Binder design against a Bacillus single-stranded DNA-binding protein

Target, the Bacillus single-stranded DNA-binding protein: MSNASNIFMLTGHTGKKLTKVIQGEKTFVYVSLAVKRNFKNSMGEYETDWVNLVAYNKVADYLDGLEAGSLLSVLGYISSFKKIKDNQVTQDQSLVIEQFNILNRKGAKS

Starting minibinder: SADEVLSKVFELLHDGRREEAVAELRRAAEESDDLEGILYTAEIAADYLIGENRREARRIIRELEERLAQ

Structure prediction before any mutation:
């Protein structure tokens, strides 16, 4: 689903343990990544972007159980959808993970 | 364990509880017998901290390095 018109790549540390959610026949996992900015704020310090992502089905199965603080590299696409809140239709976005690499520097098991 | 500390620290950072994240590092540095693991955790966490919280994380790192050199 990602292509030259619609692709993202991010690397960062997870903010929560990844826990698969089963809803009907669908499985998914919500991911929060801490991504350090490459520029300083007005105080001369680098800040963190907390980016929310989702994975489905087999990708969710593979990510299930990954602990908070894990170094994760992801590639995927951005999807949009409509939701109803307070009788209003609003547009929202999901960053959908298609591919990942878990980068483990300590305690890696083979 | 150091992995549990890392996980807890990132959960606190995710929730914007930076002072508590640093307090968790300090507690772990004082209580853990895995000094190398806690040092590794503190080094990662320091990159996501700013201001006094970052300075305190750096102090914890220095203290751990000194204890490991003994």
């Amino acid at each position: 689903m990602s292509n030259a018109s619609n692709i993202f790549m991010l690397t960062g540390h997870t903010g929560k343990k990844l826990t698969k959610v089963i809803q009907g026949e669908k499985t998914f996992v919500y991911v929060s990544l801490a991504v350090k900015r490459n520029f300083k704020n007005s105080m001369g310090e680098y800040e963190t972007d907390w980016v929310n992502l989702v994975a489905y089905n087999k990708v969710a199965d593979y990510l299930d159980g990954l602990e908070a603080g894990s170094l994760l590299s992801v590639l995927g696409y951005i999807s949009s959808f409509k939701k109803i809140k307070d009788n209003q239709v609003t547009q929202d976005q999901s960053l959908v993970i298609e591919q990942f690499n878990i980068l483990n520097r300590k305690g890696a098991k083979s | 364990s150091a992995d549990e500390v890392l996980s807890k620290v990132f959960e606190l950072l995710h929730d914007g509880r930076r002072e508590e994240a640093v307090a968790e590092l300090r507690r772990a540095a004082e209580e853990s017998d895995d000094l190398e693991g806690i040092l590794y955790t503190a080094e990662i966490a320091a990159d996501y901290l700013i201001g006094e919280n970052r300075r305190e994380a750096r102090r914890i790192i220095r203290e751990l390095e000194e204890r490991l050199a003994q």

All structures and binding effects here are computed, not measured.

The first mutant combines F10H, D15E, I44A and I50K, and is predicted to bind more weakly than the starting design. In the start, Phe10 on helix 1 lies against the target's His13, Ala68 and Gly69, and Asp15 forms a salt bridge with its Lys16. Ile44 on helix 3 also meets target His13, and the loop residue Ile50 rests on target Glu45. The mutant cannot be placed reliably, and no single swap can be blamed. The start remains the incumbent.

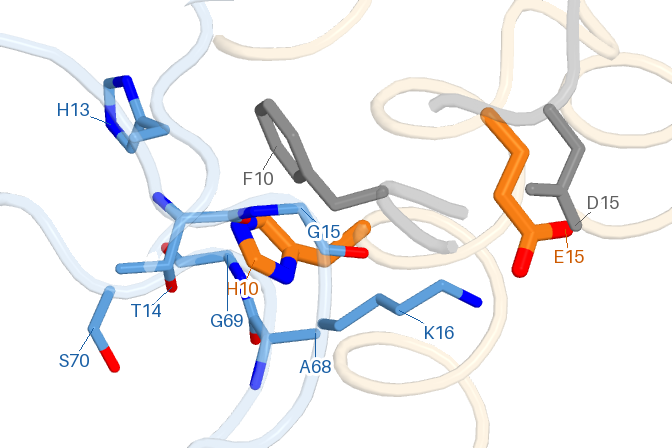
F10H and D15E laid onto the earlier pose near target His13, Lys16, Ala68 and Gly69, with old side chains gray, new ones orange and target residues blue. Here and below, any dashes link polar atoms that lie close in one sampled model; the description keeps to bonds found in a majority of the models.

Next come L13N, E36D, I50V and G51D, together expected to give a weaker binder, with no dependable binding geometry. The binder's Leu13 only grazes target Trp50, and its Glu36 on helix 3 has no lasting partner. Its Ile50 and Gly51 both engage target Glu45, the glycine through a backbone hydrogen bond. An aspartate there might repel that glutamate, though the other swaps could matter as much.

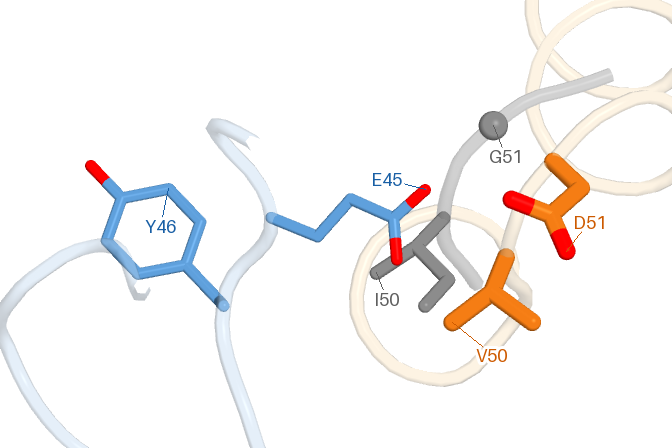
I50V and G51D beside target Glu45 and Tyr46.

E11Y, on its own, is predicted to be harmful. The binder's Glu11 sits on helix 1 against target Ala68, and with tyrosine the complex no longer settles into a clear arrangement. Perhaps the ring is awkward in this space, or the negative charge is useful near the target's Lys16 and Lys17.

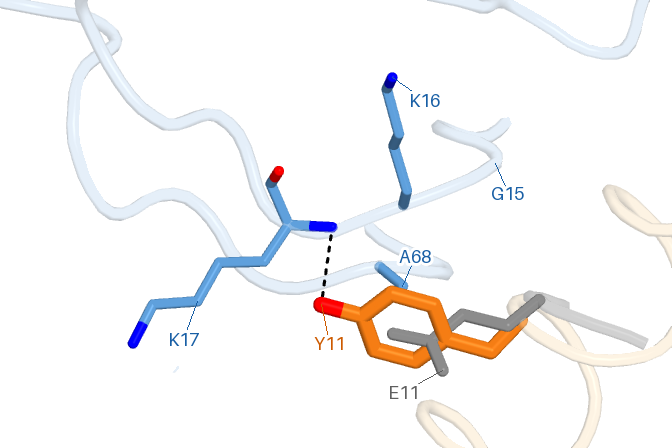
E11Y with target Gly15, Lys16, Lys17 and Ala68.

Taken alone, L13N is computed to be unfavorable, and the binder's placement becomes uncertain. The faint contact between Leu13 and target Trp50 hardly explains this. Asparagine is polar and a poorer helix former than leucine, so the swap may unsettle helix 1 itself.

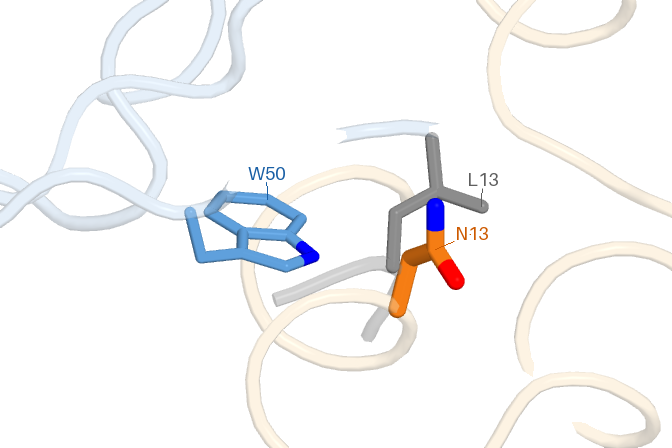
L13N next to target Trp50.

With D15Y, the binder is again predicted to bind more weakly, and no trustworthy pose emerges. Tyrosine cannot replace the salt bridge from Asp15, on helix 1, to target Lys16. Charge may not be the whole story, since the earlier mutant with glutamate here also loses ground, albeit alongside other swaps.

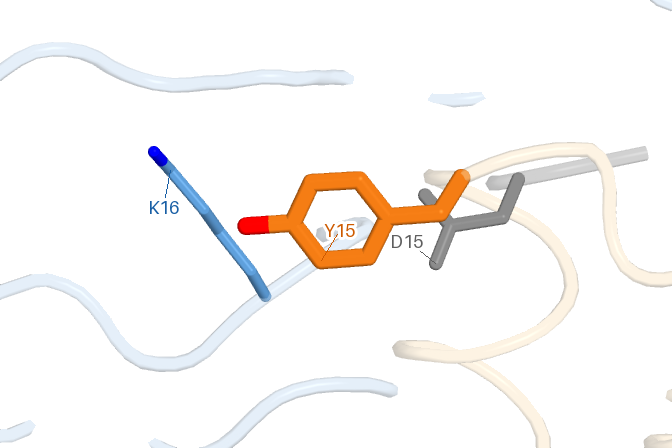
D15Y facing target Lys16.

Pairing S7A with I50K gives what is expected to be a much stronger binder. On helix 1, Ala7 gives up the serine's hydrogen bond to the backbone of target Ala68 but stays against that residue. Lys50 keeps the contact with target Glu45 and adds a salt bridge to target Glu47, a natural match for this acidic loop. The binder's Asp47 also comes against target Lys36 and Tyr46, while its Tyr40 leaves target Lys106. The salt bridge is an appealing explanation, but neither swap is tested alone, and I50K was also in the first mutant. Both pass into the new incumbent.

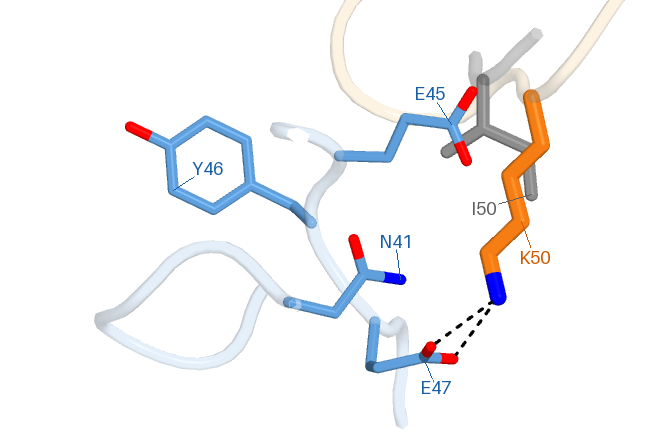
I50K among target Asn41, Glu45, Tyr46 and Glu47.

E36S is predicted to be harmless, with binding about unchanged. The helix 3 glutamate has no steady partner, and serine merely brushes target Lys109, while the binder's Asp3 picks up target Lys106. These peripheral contacts seem to count for little, and the swap is not kept.

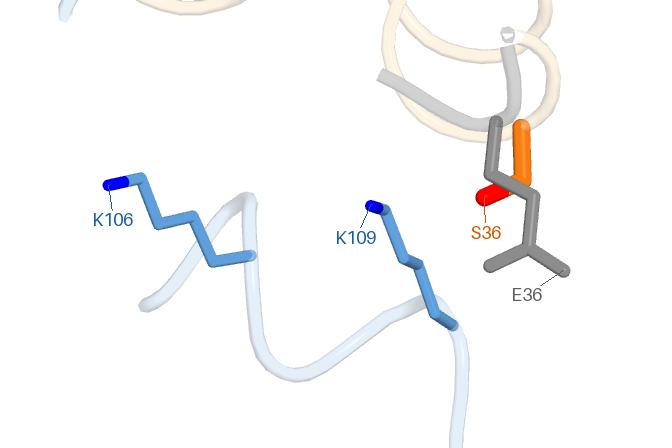
E36S near target Lys106 and Lys109.

The double mutant F10L and E11R is predicted to bind far more weakly, and its position on the target is unresolved. Leucine removes the flat ring that Phe10 lays against target His13 and Gly69. Arginine reverses the charge of Glu11, which touches target Ala68 and lies near the target's lysines. Either change on helix 1 could be responsible.

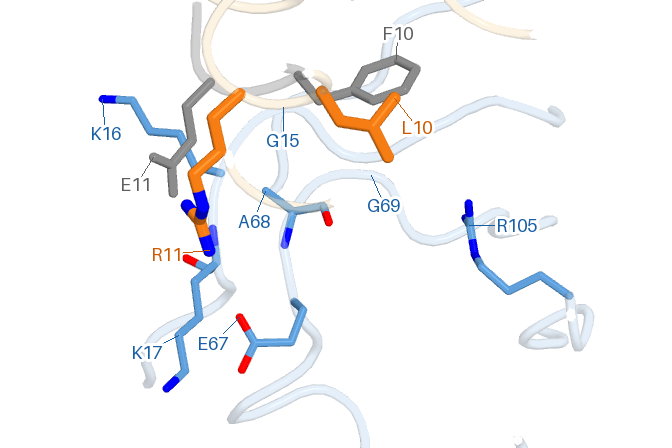
F10L and E11R laid onto the earlier pose, with target Lys16, Lys17, Glu67, Ala68 and Gly69.

For I44S, the computed effect is favorable. Both isoleucine and serine touch target His13 from helix 3, so the contacts do not explain the gain. A small polar side chain may simply sit more comfortably beside the histidine than a branched, greasy one. This mutant becomes the incumbent.

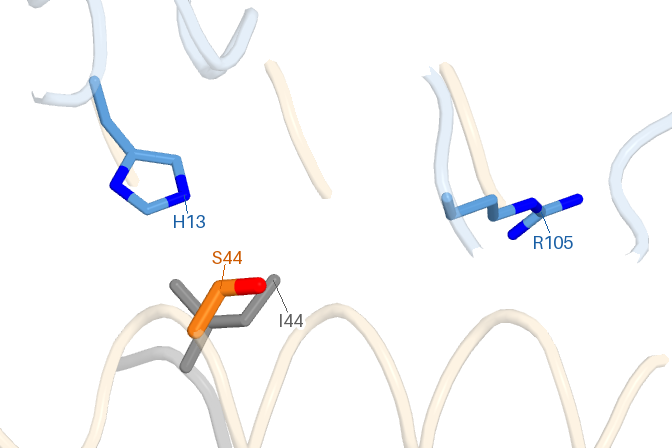
I44S beside target His13 and Arg105.

At the same position, S44P is predicted to be very harmful. Proline still touches target His13, but the binder's Arg54 on helix 4 loses its hydrogen bond to the backbone of target Gly44. The likelier trouble is that proline, lacking an amide hydrogen, distorts helix 3 and shifts the residues it presents. Serine stays.

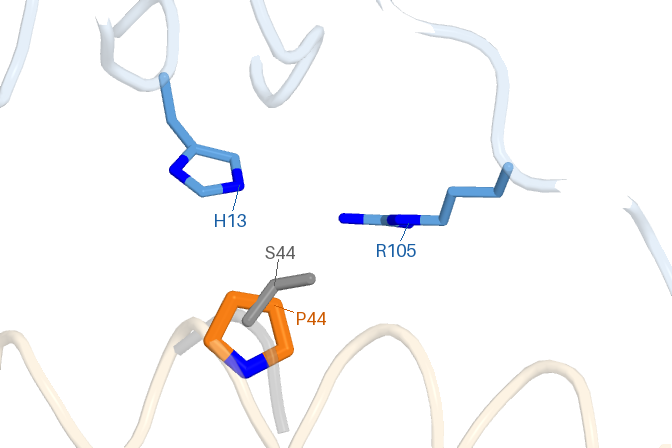
S44P with target His13 and Arg105.

L6N with A46S is expected to bind about as well as the incumbent. On helix 1, Asn6 trades the leucine's nonpolar contact with target Gly69 for a hydrogen bond to its backbone. Position 46 on helix 3 has no steady target contact either way. Meanwhile the binder's Asp47 leaves target Tyr46, and its Arg54 loses the bond to target Gly44 but also escapes the like charge of target Lys40. Gains and losses may cancel, and neither swap is adopted here.

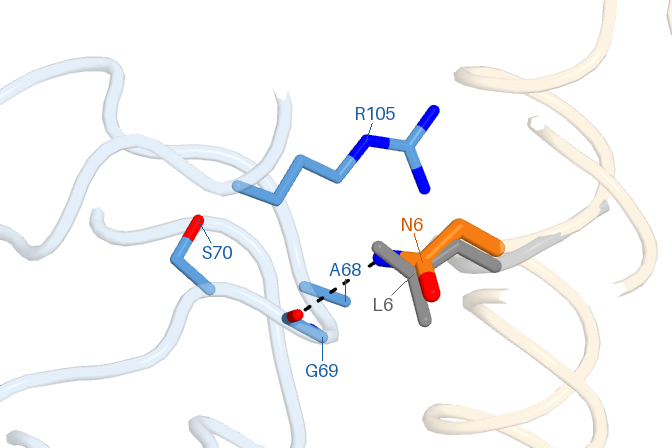
L6N near target Ala68, Gly69, Ser70 and Arg105.

A mutant carrying D3T, Y40L, S44I and R54Q is expected to be a weaker binder. Thr3 on helix 1 and Leu40 on helix 3 both lose touch with target Arg105, which the aspartate skimmed and the tyrosine leaned against. Gln54 avoids target Lys40, but drops the hydrogen bond to target Gly44 and scarcely reaches Glu45. Ile44 still meets target His13, yet it undoes a swap predicted to help, which could account for some or all of the decline.

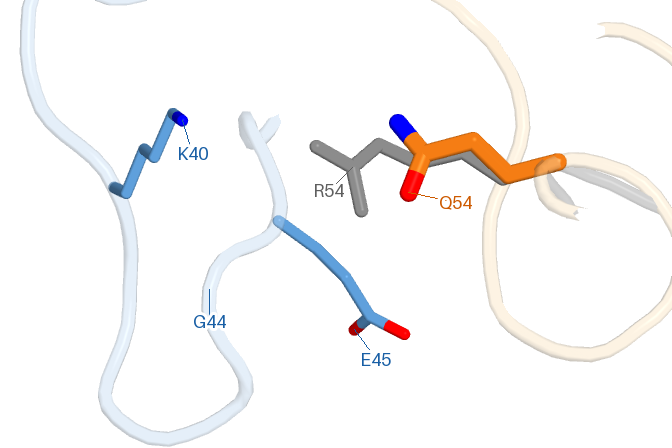
R54Q with target Lys40, Gly44 and Glu45.

The combination of D3G, L6M, E11D and R54K is computed to be strongly unfavorable. Met6 keeps the contact with target Gly69, and Asp11 moves from target Ala68 to a backbone hydrogen bond with Gly15 and a salt bridge with Lys16. However, Gly3 and Lys54 have no steady hold on the target. The binder's Phe10 gains target Ala68 as Ala7 loses it, and its Asp47 and Tyr48 lose target Tyr46 and Lys36, respectively. The binder appears to shift, and an attractive new salt bridge does not rescue it.

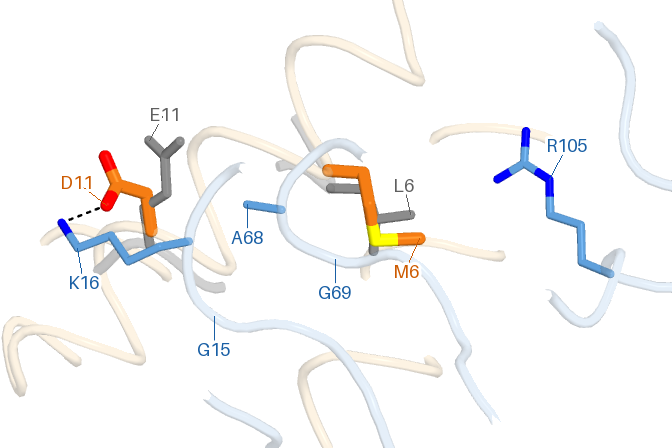
E11D and L6M with target Gly15, Lys16, Ala68, Gly69 and Arg105.

L6N returns with R18Q, E19A and R58L, and this mutant is predicted to bind more tightly. Asn6 again hydrogen bonds to the backbone of target Gly69, while the binder's Arg54 lets go of target Gly44, so that bond looks dispensable. Positions 18 and 19 on helix 2 and 58 on helix 4 have no steady target contact before or after. Since L6N brought no gain with A46S, it cannot simply take the credit, and the others may act through the binder's fold or overall charge. All four enter the incumbent.

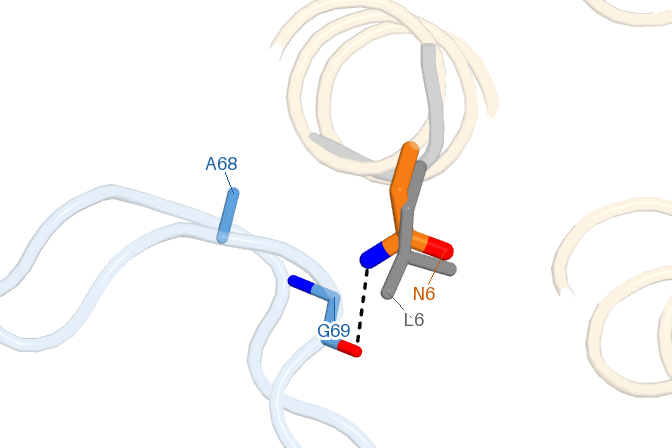
L6N beside target Ala68 and Gly69.

Combining E43Y and Y48R on helix 3 is predicted to weaken binding greatly, and leaves the docking in doubt. The binder's Glu43 has no regular partner. Its Tyr48, by contrast, nestles among the target's strand residues His13, Ala34, Lys36 and Thr48, hydrogen bonding to His13 and the Ala34 backbone. Arginine removes that ring and brings a positive charge near target Lys36, making it the main suspect, though it is not tested alone.

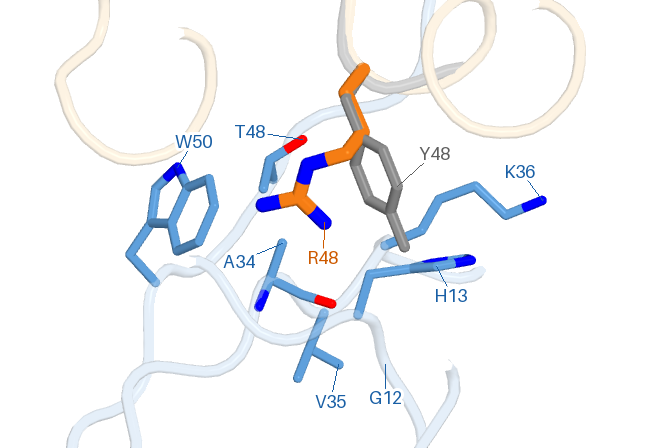
Y48R laid onto the earlier pose among target His13, Ala34, Lys36, Thr48 and Trp50.

E11G, E36Q, G51N and R54L together are expected to make a far weaker binder, with no convincing placement. Gly11 removes the side chain that meets target Ala68 and may loosen helix 1. Asn51 could alter the loop whose backbone bonds to target Glu45, and Leu54 replaces the arginine lying against that same glutamate. The binder's position 36 seems the least likely cause, since serine was tolerated there.

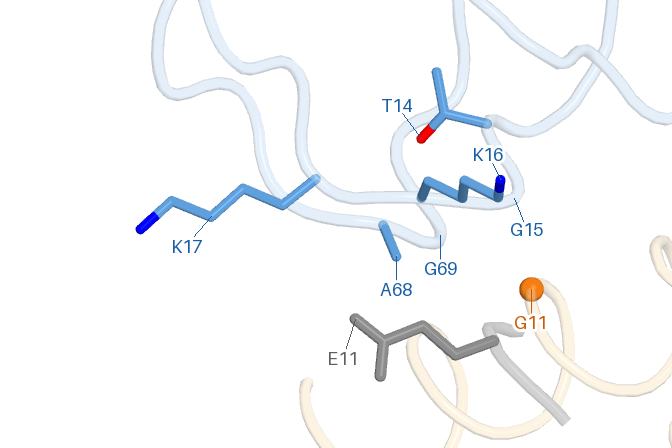
E11G laid onto the earlier pose near target Gly15, Lys16, Lys17 and Ala68.

The best design is therefore the incumbent carrying L6N, S7A, R18Q, E19A, I44S, I50K and R58L. It is predicted to bind much more tightly than the start, with a confidently modelled interface.

Final design: SADEVNAKVFELLHDGRQAEAVAELRRAAEESDDLEGILYTAESAADYLKGENRREALRIIRELEERLAQ

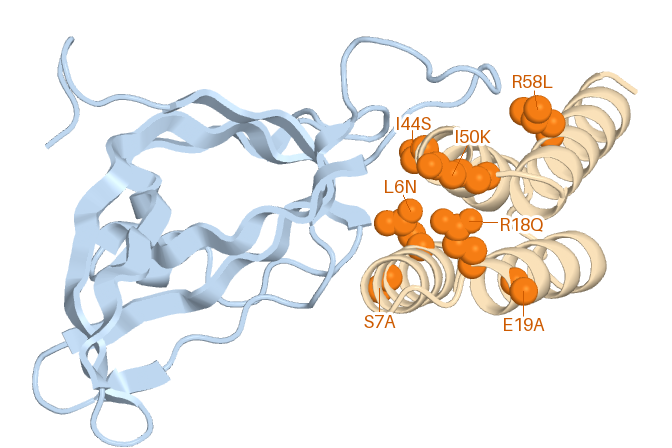
The final complex, with the target pale blue, the binder pale orange and side chains that differ from the start as orange spheres.

For this target, the predictions favor aromatic residues against the strands: the binder's Phe10 by target His13 and Gly69, and its Tyr48 between His13, Ala34, Lys36 and Thr48. The binder's His14, never varied, meets target Gly15, Lys16 and Trp50 and hydrogen bonds to Ser32. Beside target His13, serine is preferred to isoleucine at binder position 44. Along target Ala68 and Gly69, a small Ala7 and a hydrogen-bonding Asn6 fit, though neither is isolated as a gain.

Around these, the predictions favor matched charges, with the binder's Lys50 facing target Glu47 and its Asp47 facing target Lys36. Its Gly51 and Arg54 hold target Glu45, and its Tyr40 rests on target Arg105. Glu11 is best kept, as every mutant replacing it fares worse in the predictions, and the same holds for Leu13 and Asp15, although neither is a steady contact in the final model. The changes to avoid are proline at binder position 44, tyrosine at 11 or 15, asparagine at 13 and, on less direct evidence, loss of the ring at 10 or 48.